The target is the RCK C-terminal domain of putative transport protein ASA_0825 from Aeromonas salmonicida.

Target sequence: DLFEQHAGKTKESLQTINIAVRNPNMHGLMLCEIPSLDESDVICSRLKRGEELMVPRSDSRIELGDLLHLVGERHALHKVLLVLGE

Starting antibody Fv, with heavy (HC) and light (LC) chains each numbered sequentially: VH: EVKLVESGGGLVQPGGSLRLSCATSGFTFSDYDMAWVRQPPGKALEWLAFIQDEIFGSTTDYSASVKGRFTISRDNSQSILYLQMNTLRAEDSATYYCARDDNDNWPLDYWGQGTLVTVSA VL: QVLMTQTPLSLPVSLGDQASISCRSSQSLLHSNLGNLLEWYLQKPGQSPKLLIYKASNRASGVPDRFSGSGSGTDFTLKISRVEAEDLGVYYCFQSYEVSGTFGGGTKLEIK

Every structure and effect on binding here is a computational prediction, not a measurement.

## Step 1: LC V99N

Problem: A binder must be at least as good as the starting design. Does LC V99N clear that bar?

Solution: Yes, and it is predicted to surpass it. LC Val99 pairs backbone to backbone with target Lys9 and rests against Lys9 and Thr10. Asparagine keeps these contacts and adds hydrogen bonds to target Lys11 and the backbone of Ala7 and Gly8. Its amide probably suits this loop's polar groups better than valine's hydrocarbon does. This variant becomes the current lead.

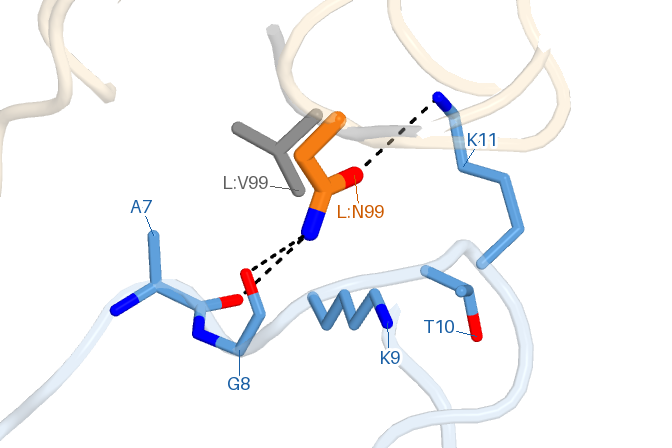
LC V99N, with the old side chain gray, the new one orange, and target Ala7 through Lys11 blue. Dashes in these pictures mark polar contacts in a single prediction; a bond that most other predictions lack is treated as absent in the text.

## Step 2: LC N99H

Problem: Could LC N99H boost binding to the target?

Solution: No, it is predicted to reduce binding. Histidine keeps the backbone pairing with target Lys9 and bonds to the Thr10 backbone, but loses asparagine's hydrogen bonds to Ala7, Gly8 and Lys11. The ring seems to fit this loop less well than the compact amide. LC Asn99 stays.

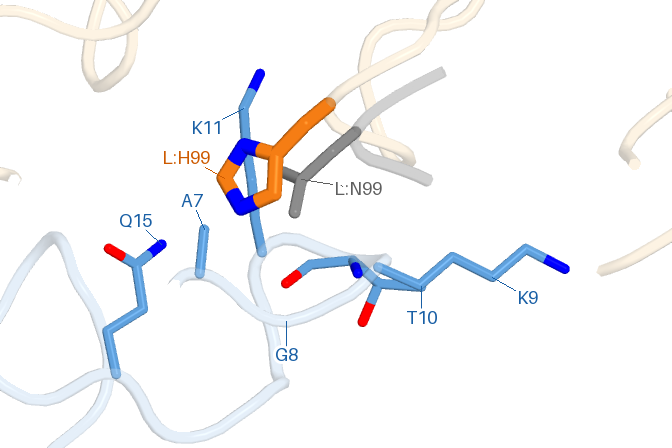
LC N99H beside target Ala7 through Lys11 and Gln15.

## Step 3: HC T59V

Problem: Is HC T59V worth making?

Solution: Not for binding, as little change is expected. HC Thr59 lies against target Gln5 and His6. The similarly shaped valine does too and also reaches Ala7, which HC Gln52 stops touching. The threonine hydroxyl appears dispensable, but the swap is not carried forward.

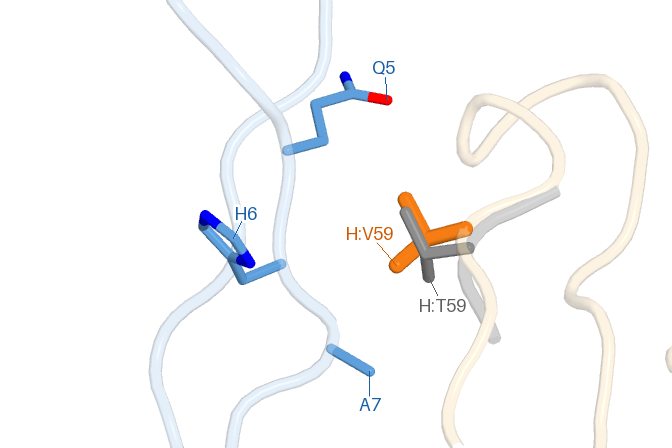
HC T59V with target Gln5, His6 and Ala7.

## Step 4: HC F56V

Problem: Assume HC F56V is introduced. Is binding predicted to drop?

Solution: Yes, it is predicted to drop sharply. HC Phe56 nestles between target strand residues Gln15 and Ile17 and helix residues Arg74, Leu77 and His78. With valine, the complex has no reliable modelled arrangement. A short, branched side chain probably cannot span the surface that the ring covers. The current lead keeps phenylalanine.

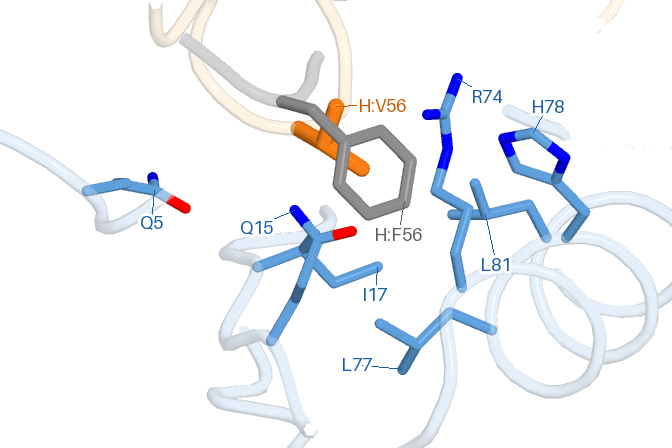
HC F56V among target residues including Gln15, Ile17, Arg74, Leu77 and His78.

## Step 5: HC I55S

Problem: Is there any binding penalty from HC I55S?

Solution: Yes, a large one is predicted. HC Ile55 meets target Ile17 and Leu81, a hydrophobic patch. The serine variant cannot be placed on the target with confidence, plausibly because a small, polar side chain leaves that patch uncovered. Isoleucine stays.

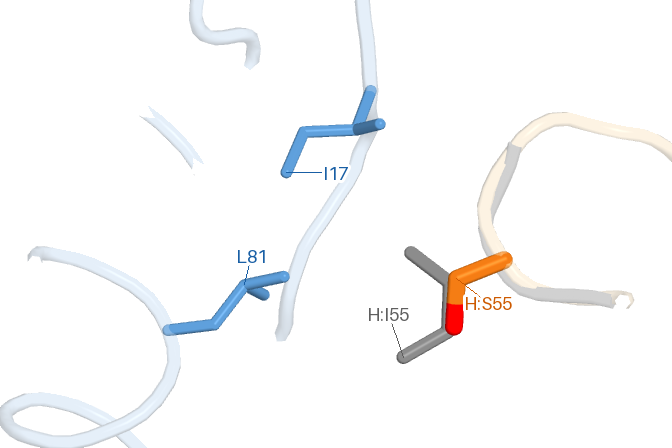
HC I55S laid onto the earlier design's pose, with target Ile17 and Leu81.

## Step 6: HC D104L

Problem: Suppose HC D104L is present. Does the antibody become a poorer binder?

Solution: Yes, a much poorer one by prediction. HC Asp104 sits against target His75 and His78 and hydrogen-bonds to His78. Leucine cannot accept that bond, which may explain the loss, although the variant's placement is too uncertain to reveal its contacts. The current lead keeps aspartate.

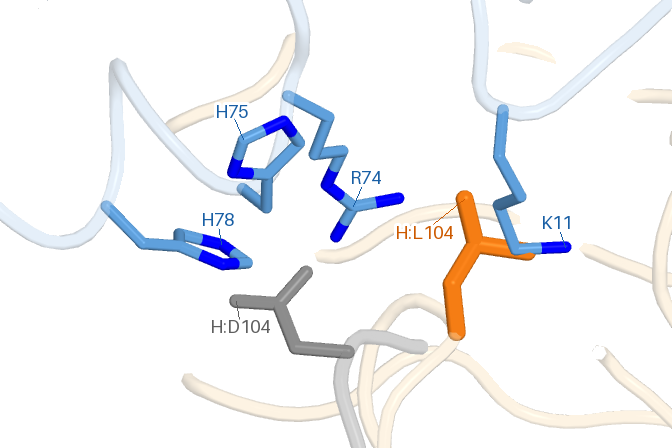
HC D104L laid onto the earlier design's pose, with target Lys11, Arg74, His75 and His78.

## Step 7: LC Y97L

Problem: Does the LC Y97L variant at least match the current lead?

Solution: No, it is predicted to fall far short. LC Tyr97 lies along target Thr10 and Glu12, hydrogen-bonds to Glu12, and pairs backbones with Lys11. Leucine retains only the backbone pairing, and HC contacts with target Gln5 and Ala7 are lost too. Tyrosine's ring and hydroxyl probably help seat this loop. The swap is dropped.

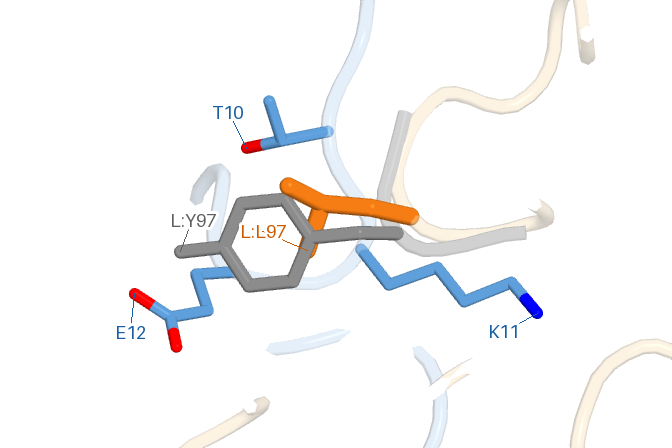
LC Y97L with target Thr10, Lys11 and Glu12.

## Step 8: HC N103S

Problem: Could HC N103S strengthen binding?

Solution: Yes, stronger binding is predicted. HC Asn103 presses against target Lys11 and Arg74, whereas serine only grazes them and His78. Elsewhere, HC Gln52 gains contact with target Arg74, and LC His31 bonds to the backbone of target Lys11. The benefit may be indirect, since serine's own contacts do not explain it. This variant, which retains LC Asn99, becomes the current lead.

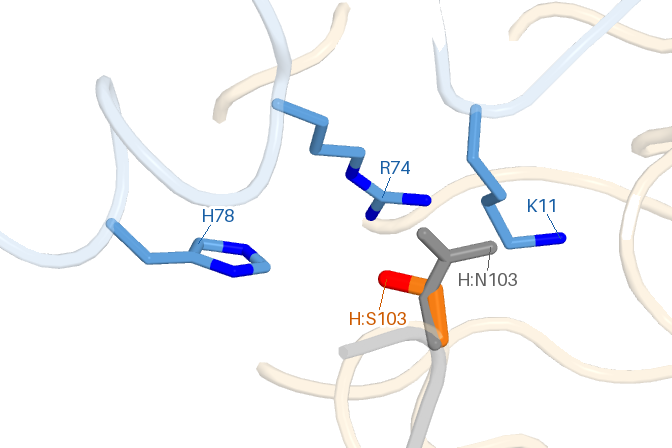
HC N103S with target Lys11, Arg74 and His78.

## Step 9: HC F50L

Problem: Is HC F50L a worthwhile swap?

Solution: Not for binding, which is expected to stay about level. HC Phe50 touches target Ala7, while leucine makes no consistent contact. HC Gln52 also loses its hold on target Ala7, Gln15 and Arg74, so these contacts seem to contribute little. The current lead keeps phenylalanine.

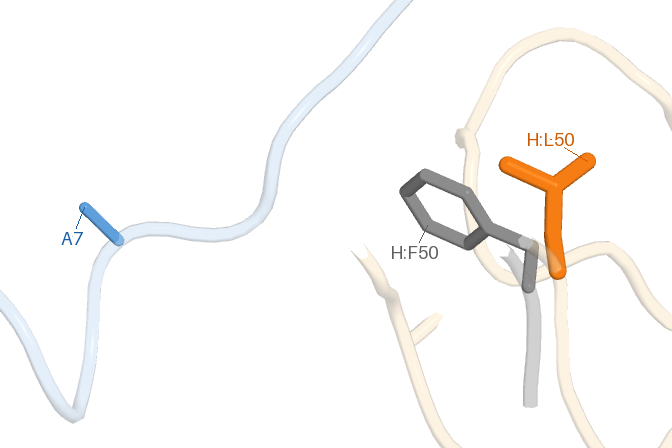
HC F50L with target Ala7.

## Step 10: HC S103Y

Problem: If HC S103Y is introduced, is binding predicted to drop?

Solution: No, it is predicted to stay about level. Tyrosine rests against target Lys11, Arg74 and His78, which serine only brushes. HC Asp61 gains a salt bridge to target Lys9, while HC Gln52 loses contact with target Arg74. Small and large side chains fare alike, so size alone does not explain this position. HC Ser103 stays.

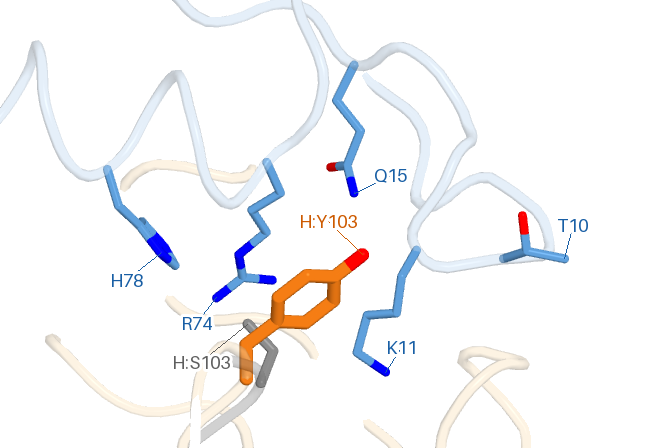
HC S103Y with target Thr10, Lys11, Gln15, Arg74 and His78.

## Step 11: LC L34E

Problem: Does LC L34E carry any binding penalty?

Solution: Yes, a heavy one is predicted. LC Leu34 contacts target Lys11 and His75. Glutamate keeps His75 and forms a salt bridge with target Lys79, but lets go of Lys11. Polar contacts appear elsewhere, while HC contacts with target Ala7 and Gln15 disappear. The new charge pairing apparently cannot replace leucine's nonpolar packing. Leucine stays.

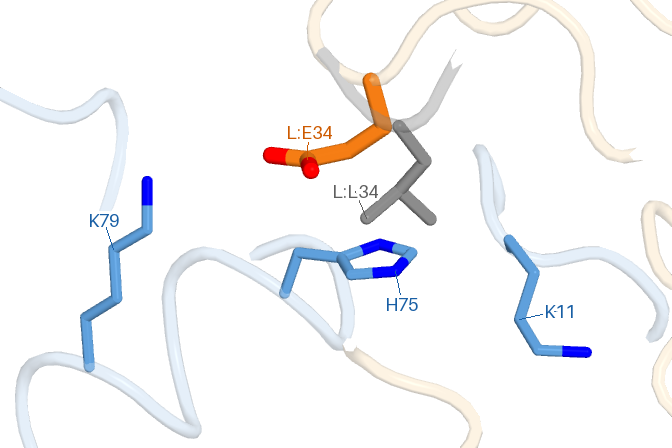
LC L34E with target Lys11, His75 and Lys79.

## Step 12: HC F56Y

Problem: With HC F56Y in place, is the antibody a poorer binder?

Solution: Yes, it is predicted to be far poorer. Tyrosine adds only a hydroxyl to the ring lodged among target Gln15, Ile17, Arg74, Leu77 and His78, yet no trustworthy binding arrangement emerges. Together with the valine result, this suggests a snug, partly hydrophobic site that needs filling but cannot accommodate a polar tip. HC Phe56 stays.

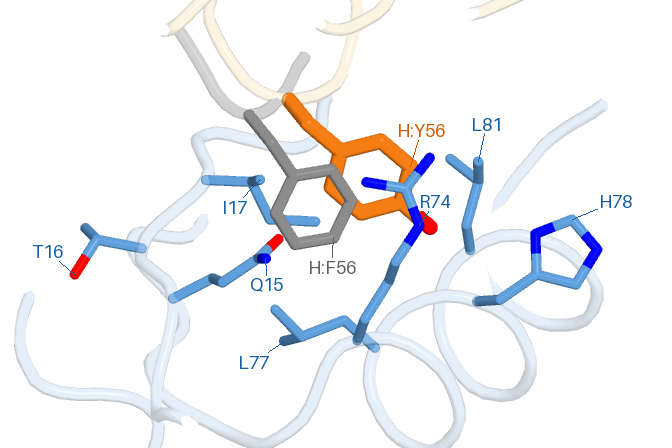
HC F56Y among target residues including Gln15, Ile17, Arg74, Leu77 and His78.

## Step 13: LC Y97E

Problem: The current lead sets the bar. Does LC Y97E clear it?

Solution: No, it is predicted to miss by a wide margin, and the variant's position on the target is uncertain. Glutamate removes the ring that covers target Thr10 and Glu12, and it may repel Glu12. Because neutral leucine also fares badly, losing tyrosine's packing and hydrogen bond is the likelier shared cause. LC Tyr97 stays.

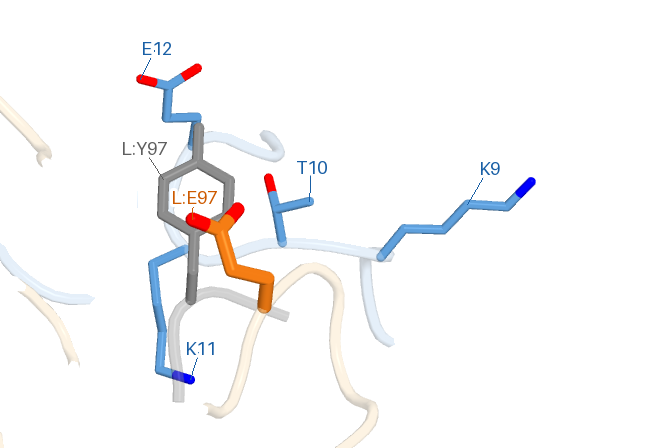
LC Y97E laid onto the earlier design's pose, with target Lys9 through Glu12.

## Step 14: LC L34G

Problem: Could LC L34G improve binding?

Solution: No, it is expected to weaken binding greatly. Glycine removes the side chain that meets target Lys11 and His75, and no dependable complex is modelled. As with glutamate, the missing nonpolar packing is a plausible cause, and glycine may also loosen the antibody loop. The swap is set aside.

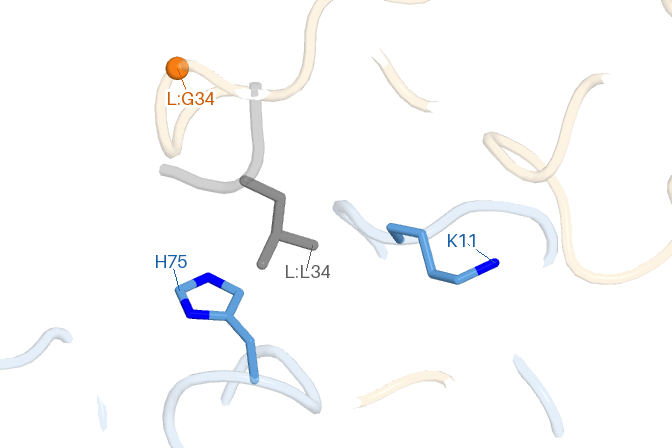
LC L34G laid onto the earlier design's pose, with target Lys11 and His75.

## Step 15: HC G57F

Problem: Is HC G57F worth adopting?

Solution: Probably not, as binding is predicted to fall steeply. HC Gly57 only skims target Gln5. Phenylalanine makes fuller contact there, but HC Ile55 loses its backbone hydrogen bond to Gln5, HC Phe56 leaves target His78, and HC Gln52 leaves target Arg74. Added bulk or reduced backbone freedom may distort this antibody loop. Glycine stays.

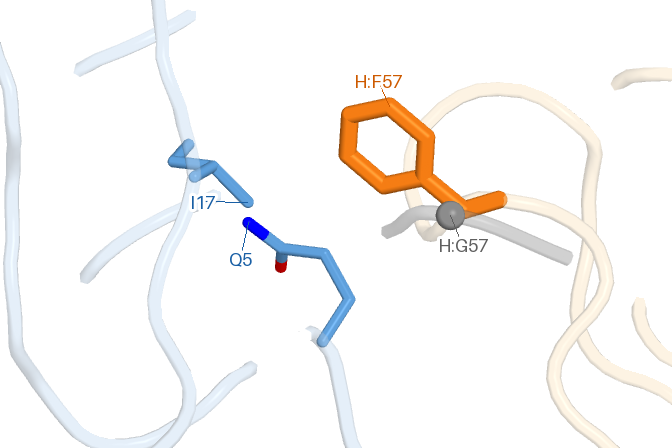
HC G57F with target Gln5 and Ile17.

## What this target wants

The best design overall carries LC V99N and HC N103S. It is predicted to bind better than the starting design, and its interface is modelled with moderate confidence.

Final sequence: VH: EVKLVESGGGLVQPGGSLRLSCATSGFTFSDYDMAWVRQPPGKALEWLAFIQDEIFGSTTDYSASVKGRFTISRDNSQSILYLQMNTLRAEDSATYYCARDDSDNWPLDYWGQGTLVTVSA VL: QVLMTQTPLSLPVSLGDQASISCRSSQSLLHSNLGNLLEWYLQKPGQSPKLLIYKASNRASGVPDRFSGSGSGTDFTLKISRVEAEDLGVYYCFQSYENSGTFGGGTKLEIK

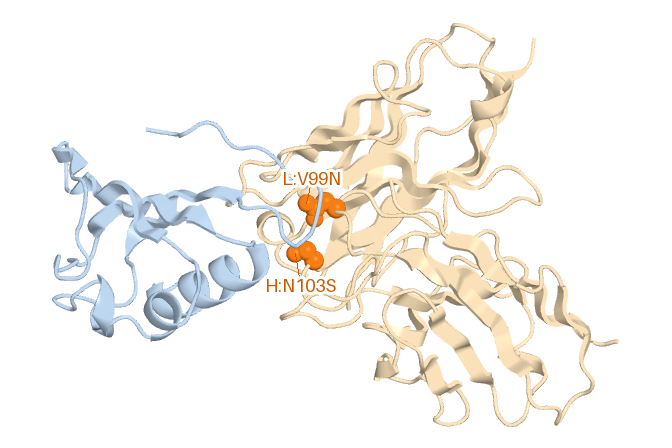
The final complex, with the target pale blue, the binder pale orange, and the side chains of LC Asn99 and HC Ser103 as orange spheres.

Along the target loop from Ala7 to Glu12, the predictions favor backbone pairing backed by side-chain hydrogen bonds, from a compact amide at LC 99 and tyrosine at LC 97. Against the target's strand and helix, they favor closely fitted hydrophobic groups, HC Ile55 and HC Phe56, with LC Leu34 covering target Lys11 and His75.

They also favor HC Asp104 beside target His78, glycine at HC 57, and serine over asparagine at HC 103, where tyrosine does about as well as serine. HC Asp33 and HC Asp53 form modelled salt bridges with target Arg74, though no swap tests them. HC 50 and HC 59 tolerate the conservative swaps tried.

The predictions argue against shrinking the hydrophobic anchors or making them more polar, replacing LC Tyr97 or HC Asp104 with leucine, and adding bulk at HC 57, even when a swap brings a new contact.